Nanobody swaps at the interface with HypA

The starting design was a nanobody (VHH) modelled against HypA, a bacterial nickel metallochaperone involved in hydrogenase maturation. Every structure and outcome here was computed, not measured.

Target sequence: MHQGCDGSFGGGAGVVDKLRMMGYSGMAMPVETRLVCEGCGTSFQMKTMEDRCPQCGMVYGVTPCHAHDPRSIQAAGIGY

Starting nanobody: DVQLVESGGGLVQAGGSLRLSCAASGFPSNAVIIYWGRQAPGKGREWVSGIWIKTGSIYYASSVKGRFTISRDNAKNTLYLQMNNLKPEDTALYYCATIVALSEDSDDFVAYWGQGTQVTVSS

This is the structural model for those sequences.
Amino acid sequence: MHQGCDGSFGGGAGVVDKLRMMGYSGMAMPVETRLVCEGCGTSFQMKTMEDRCPQCGMVYGVTPCHAHDPRSIQAAGIGY
Amino acid sequence: DVQLVESGGGLVQAGGSLRLSCAASGFPSNAVIIYWGRQAPGKGREWVSGIWIKTGSIYYASSVKGRFTISRDNAKNTLYLQMNNLKPEDTALYYCATIVALSEDSDDFVAYWGQGTQVTVSS
């Protein structure tokens, strides 16, 4: 059995949608990852492939394929 | 194509132990993670434990840390899950899975799952 994501992800919303569809939102990040929130400037730890800023609710996502590269983490929007 | 076959499930009393095995046809060099997941009736899939291929980092869900141990035997292409001090809430279909990147520079990947092996823990 297998399932995959086709094509390139568009923006952070697309990444988060794919994670939710595949069931990977709760997959733990492979390395300790801290972000500075683009919405409010709060520094927080991203613990899972989909996570959110505790202050403003900005949702972030990254695919497992690029989870070791912080440049691949993308914002999907506040409350996404 | 990666084929995954789980074994070792069964009925066990609370406090008991089981060892699950996952025989793989092979883990390709572009595998990203190999892991055990589980699904209880009426619940979503839960990440149990995994090994990130690039770093060797091992993850355990908080609900199983200290009781479960993941390991692999690369010579046999086999992933193991040693489950000790089992509880009724560990009852689930346990499956092994892997994510394989389709190219180095894209987000494209394929996930492979086995059929799963049932673990039932009675009180």
């Amino acid at each position: 059995m297998h399932q995959g994501c086709d094509g390139s992800f568009g923006g952070g919303a697309g990444v988060v949608d794919k994670l939710r569809m595949m069931g990977y939102s709760g997959m733990a990040m492979p390395v300790e990852t801290r972000l500075v929130c683009e919405g409010c400037g709060t520094s927080f730890q991203m613990k899972t492939m989909e996570d959110r800023c505790p202050q403003c609710g900005m949702v972030y996502g990254v695919t497992p394929c690029h989870a070791h590269d912080p440049r691949s983490i993308q914002a999907a929007g506040i409350g996404y | 194509d990666v084929q995954l076959v789980e074994s070792g499930g069964g009925l066990v009393q609370a406090g008991g132990s089981l060892r699950l095995s996952c025989a793989a046809s092979g883990f390709p060099s572009n595998a990203v993670i190999i892991y055990w997941g589980r699904q209880a009736p009426g619940k979503g899939r839960e990440w149990v434990s995994g090994i990130w291929i690039k770093t060797g980092s091992i993850y355990y869900a908080s609900s199983v840390k200290g009781r479960f141990t993941i390991s692999r035997d690369n010579a046999k292409n086999t992933l193991y899950l040693q489950m000790n001090n089992l509880k009724p809430e560990d009852t689930a279909l346990y499956y092994c899975a892997t994510i394989v990147a389709l190219s180095e520079d894209s987000d494209d990947f394929v996930a492979y799952w086995g059929q799963g092996t049932q673990v039932t823990v009675s009180s």

Numbering runs sequentially along each chain, not by an antibody scheme. The binder's framework Trp47 lay against target Tyr24 and Met27, while its CDR2 Trp52 met target Met27, Pro30, Met49, Pro64 and His68. In CDR3, Ile99 and Phe109 contacted target Tyr24 and Pro64, and Asp107 hydrogen-bonded to target Thr63 and His66. The end of CDR3 and the following framework ran along the target's N-terminus.

1. V32K, I99F and D107R together ranked lower than the start. Binder Val32 and Ile99 had made nonpolar contacts, and Asp107 had bonded to target Thr63 and His66. Added bulk and positive charge may have suited these sites poorly, but no reliable pose emerged to confirm this.

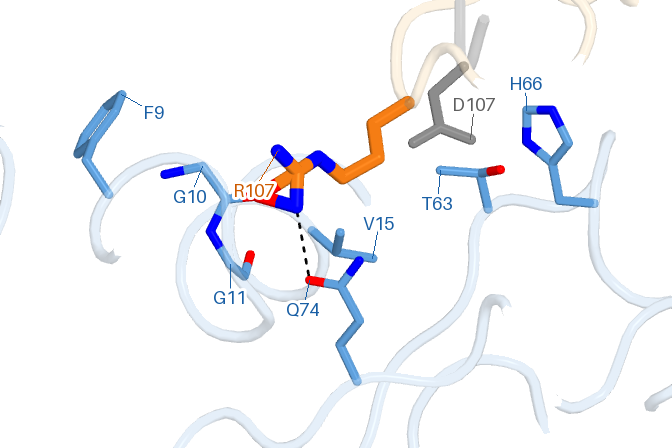
D107R near target Phe9, Thr63 and His66, with the old side chain gray, the new one orange and target residues blue. In every panel, a dashed line is a polar contact in that particular model; the description keeps to bonds found in a majority of the models.

2. I33L with A111I was predicted to be deleterious. Binder Ile33 had no consistent contact, and Ala111 had shared a backbone hydrogen bond with target Gln3. The variant could not be placed confidently, leaving the cause unclear.

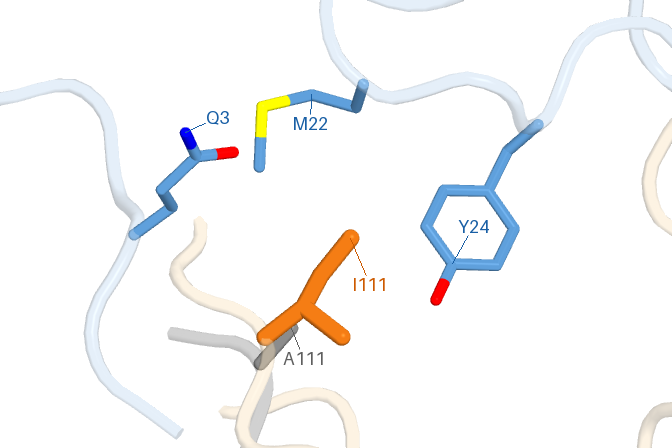
A111I with target Gln3, Met22 and Tyr24.

3. T55V ranked higher and became the best design so far. In CDR2, Thr55 had rested against target His68, whereas valine only grazed target Pro30 and His68. Binder Ser57 gained a hydrogen bond to the target's Pro30 backbone, and binder Ile99 and Phe109 gained contacts, although Trp52 lost target His68. Replacing a hydroxyl with a methyl may have let the interface settle differently.

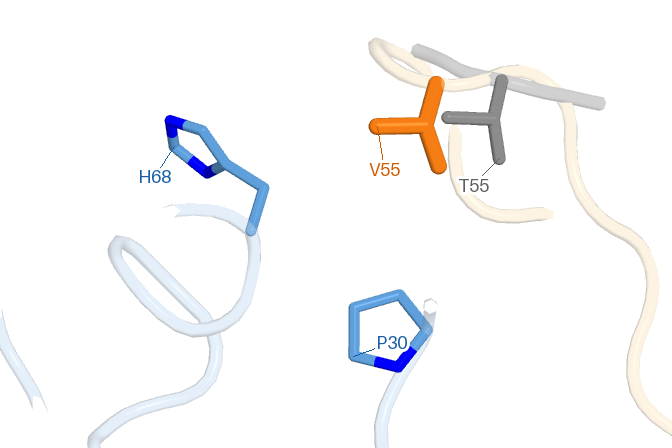
T55V beside target Pro30 and His68.

4. W52G, S57M and D107T, added to the T55V design, were strongly disfavored by the calculation. They removed the binder's broadly contacting Trp52 ring, its Ser57 hydroxyl and the carboxylate facing target Thr63 and His66. No dependable pose remained, and any of these losses could have contributed.

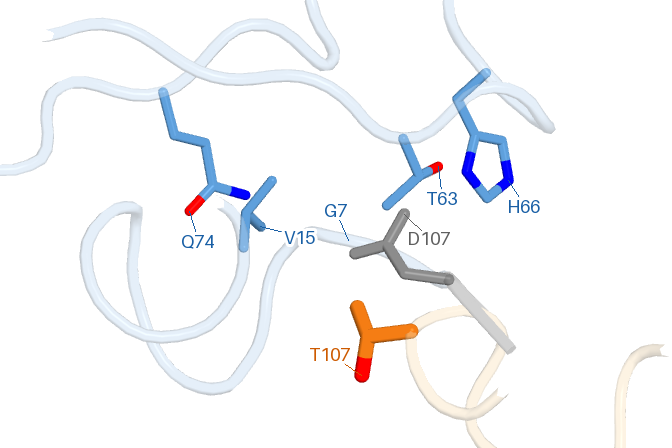
D107T with target Thr63 and His66.

5. I99T plus A111N ranked lower than the best design so far. Both new side chains hydrogen-bonded to target Tyr24, but Thr99 lacked isoleucine's contact with target Met27, and binder Val32 left target Cys65. The new bonds apparently did not repay the lost nonpolar packing.

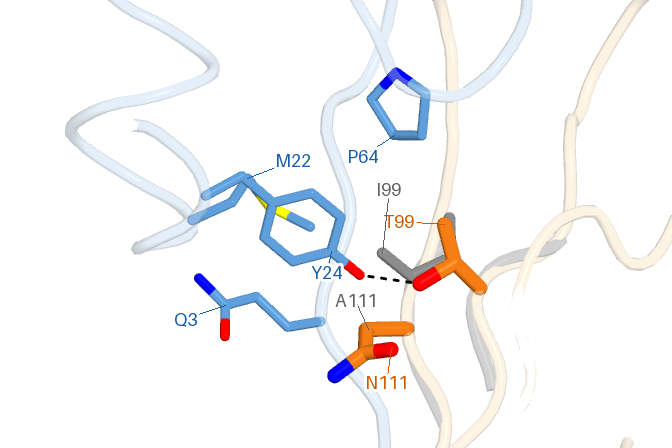
I99T and A111N near target Tyr24 and Pro64, with the old binder overlaid on the new pose.

6. The calculation disfavored S57R with D105E. Arginine gave up serine's bond to the target's Pro30 backbone and only brushed target Pro30 and Val31. Binder Glu105 lost aspartate's faint contact with target His66. The missing hydrogen bond is one possible cause.

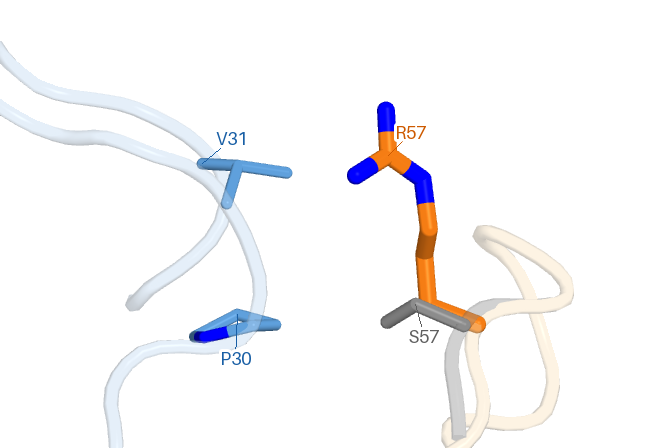
S57R beside target Pro30 and Val31.

7. I33M with S57R was predicted to be deleterious. This time binder Arg57 kept the bond to target Pro30, so losing it cannot explain both results. Binder Met33 reached target Met27 while Ile99 lost that contact, perhaps through competition, and binder Asp108 lost its salt bridge to target Lys18.

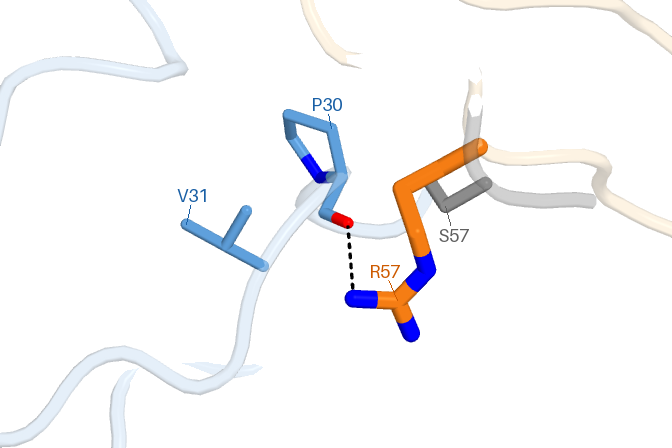
S57R with target Pro30 and Val31.

8. Y35I alone ranked far lower. This CDR1 tyrosine had hydrogen-bonded to target Tyr24, which isoleucine's side chain cannot do. The complex was no longer modelled with confidence, suggesting that the hydroxyl, the ring or both mattered.

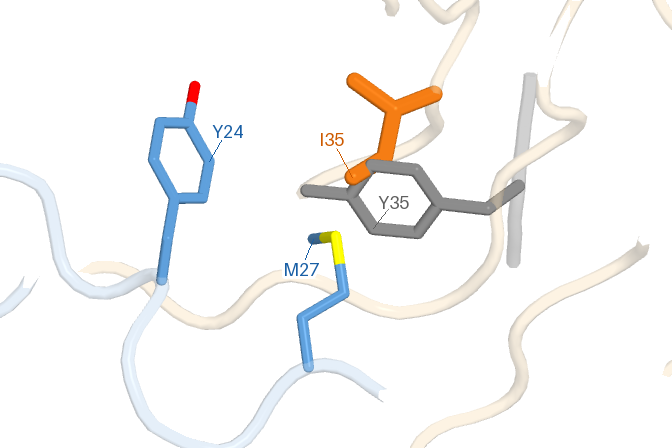
Y35I near target Tyr24 and Met27.

9. I34L with A111D was predicted to be beneficial, and both were carried forward alongside T55V. Binder Asp111 kept alanine's contact with target Tyr24 and added a hydrogen bond, while binder Tyr35 also settled against that ring. Position 34 had no steady contact before or after. An acceptor for the tyrosine hydroxyl is a plausible explanation, though neither swap was tested alone.

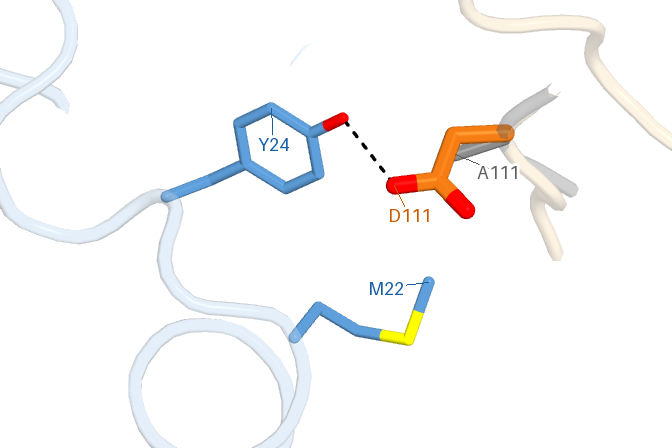
A111D beside target Met22 and Tyr24.

10. S57M and Y59W ranked far below the new best design so far. Methionine traded the bond to target Pro30 for contact with target Val31. Binder Tyr59 had lain against target Ala28, but tryptophan only skimmed target Met27. Binder Trp52 also lost target Met27 and Met49, so its larger neighbors may have displaced it.

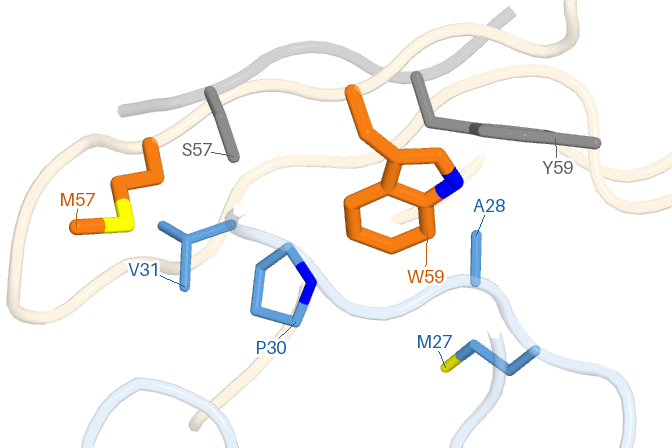
S57M and Y59W with target Met27, Ala28, Pro30 and Val31.

11. Y35V with W52V was predicted to be strongly deleterious. Between them, the original rings had covered target Tyr24, Met27, Pro30, Met49 and Pro64. Valines are probably too short to span that surface, though the resulting pose was too uncertain to inspect.

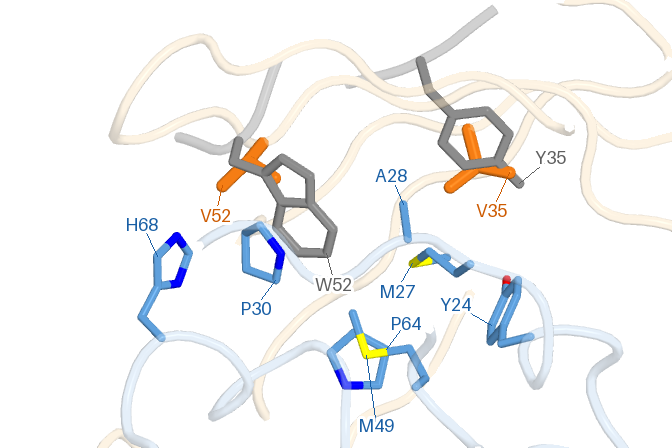
W52V and Y35V among target Tyr24, Met27, Pro30, Met49 and Pro64.

12. The calculation heavily disfavored S106N, D108G and F109V. Binder Ser106 had been peripheral, but Asp108 had paired with target Lys18, and Phe109 had nestled among target Lys18, Met22, Tyr24 and Thr63 to Cys65. Losing the charge and the ring may have unseated CDR3; no trustworthy pose was found.

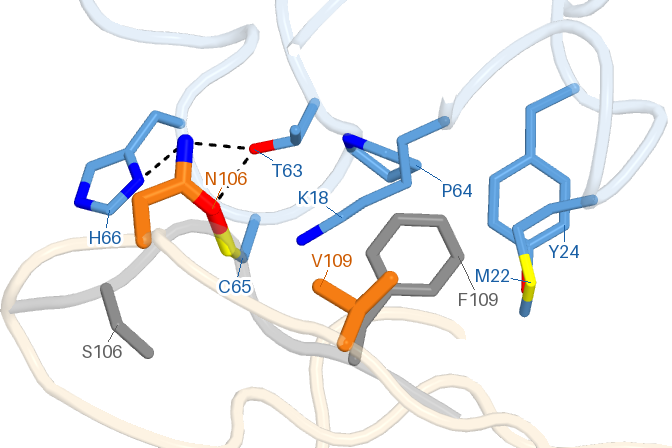
F109V and S106N with target Met22, Tyr24, Pro64, Cys65 and His66.

13. D108Y by itself ranked far lower. The tyrosine lay against target Asp6, and the salt bridge to target Lys18 disappeared. This suggests that the charge pair was worth more than a larger neutral contact.

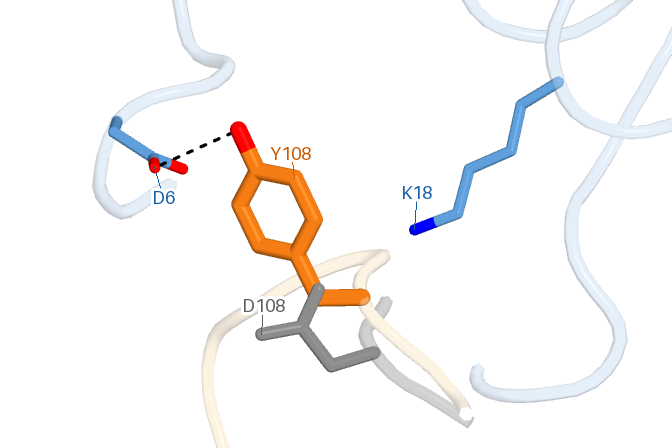
D108Y with target Asp6 and Lys18.

14. P28T was predicted to be neutral and was not kept. Neither side chain at this CDR1 position consistently reached the target, which fits the similar ranking.

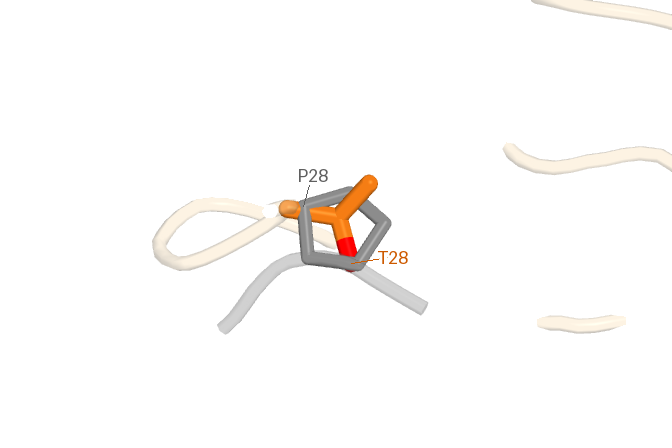
P28T, with no target residue close enough to draw.

15. E104D with D111A was disfavored. Binder position 104 went from a backbone hydrogen bond with target His66 to a glancing contact. Restoring Ala111 removed the bond to target Tyr24, and binder Tyr35 lost its packing there. This supports a role for Asp111 without isolating it.

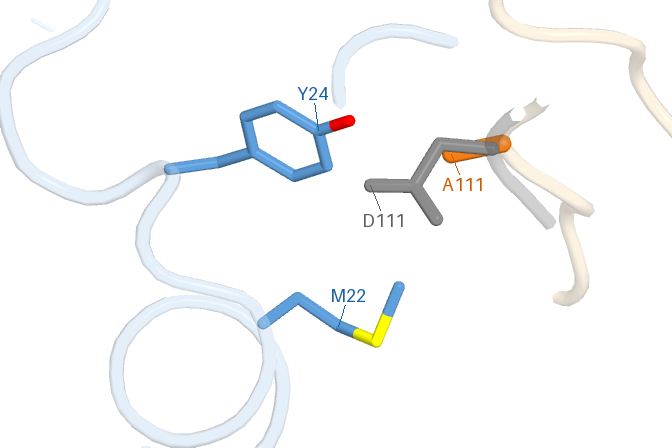
D111A beside target Met22 and Tyr24.

16. D108A and F109T together were predicted to be highly deleterious. They removed the binder's charged partner for target Lys18 and its ring against target Met22, Tyr24 and Pro64. The binder could not be positioned reliably, as in design 12, which changed both positions too.

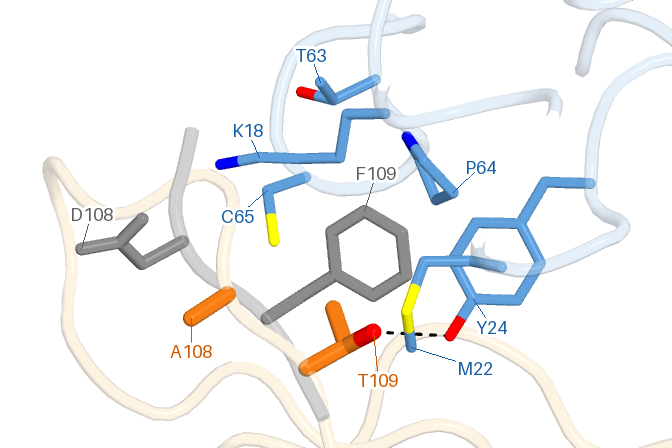
F109T and D108A near target Lys18, Met22, Tyr24 and Pro64.

17. A31V, A101P and L102R were favored by the calculation, and all were kept. Binder Pro101 retained alanine's contact with target Cys65 and may have stiffened CDR3. Binder Asp107 exchanged its earlier contacts with target Thr63 for a backbone hydrogen bond, and Phe109 gained one with target Lys18. Binder Val31 made no steady contact, and Arg102 brought a like charge near target Lys18, so the contacts explain the gain only partly.

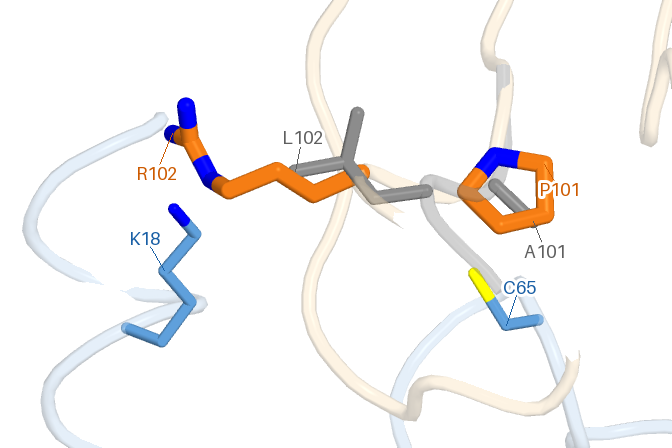
A101P and L102R with target Lys18 and Cys65.

18. D107L ranked far below the best design so far. Leucine still touched target His66 but lost the hydrogen bonds to it and to target Thr63, while binder Phe109 left target Cys65. This site appears to need a polar partner.

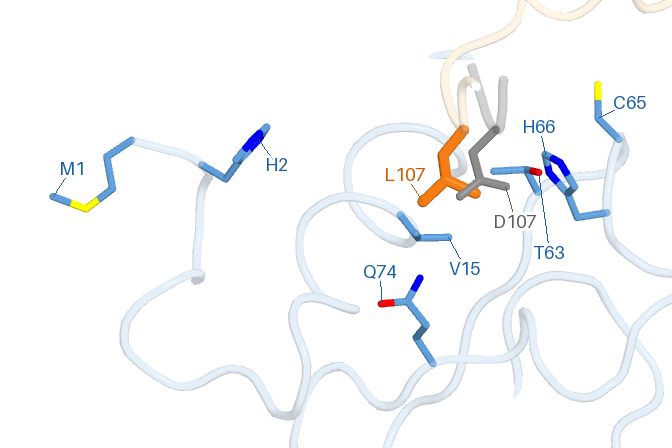
D107L near target Thr63, Cys65 and His66.

19. V55T, R102A and D111I were strongly disfavored. Binder Val55 had contacted target Val31 and His68, and Asp111 had bonded to target Tyr24. Any relief from removing the positive charge near target Lys18 was apparently outweighed, but the pose was uncertain and no swap can be singled out.

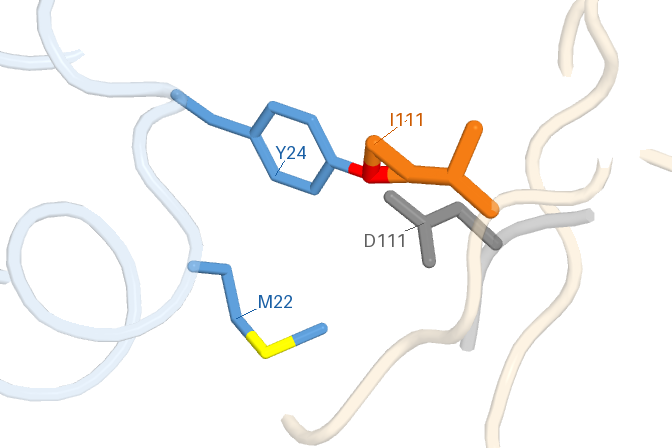
D111I beside target Met22 and Tyr24.

The overall best was design 17, carrying A31V, I34L, T55V, A101P, L102R and A111D. It ranked far above the start, with a confidently predicted interface.

Final nanobody: DVQLVESGGGLVQAGGSLRLSCAASGFPSNVVILYWGRQAPGKGREWVSGIWIKVGSIYYASSVKGRFTISRDNAKNTLYLQMNNLKPEDTALYYCATIVPRSEDSDDFVDYWGQGTQVTVSS

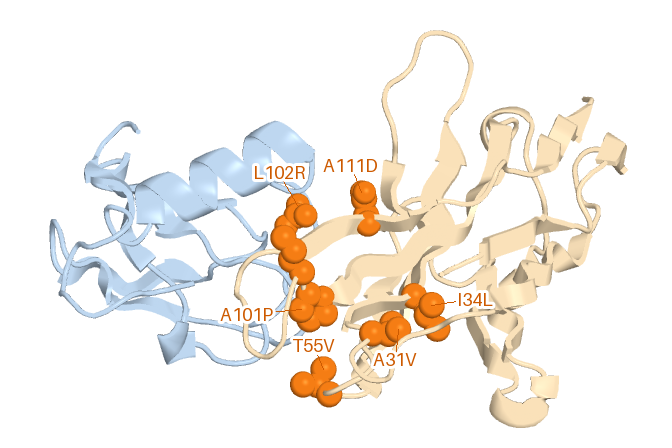
The final complex, with the target pale blue, the binder pale orange and side chains that differ from the start as orange spheres.

The predictions favor a binder that covers the target's Met22, Tyr24, Met27, Pro30 and Pro64 with aromatic and nonpolar side chains, here Tyr35, Trp47, Trp52, Ile99 and Phe109. Around that core, they favor binder aspartates: Asp107 at target Thr63 and His66, Asp108 at target Lys18, and Asp111 at target Tyr24. Small CDR2 residues, Val55 and Ser57, were preferred, and Pro101 may help shape CDR3. Single swaps give the clearest support for binder Tyr35, Val55, Asp107 and Asp108; the rest is inferred from combinations or contacts. The calculations argue against shrinking the core aromatics, crowding binder positions 57 and 59, or trading those aspartates for hydrophobic side chains.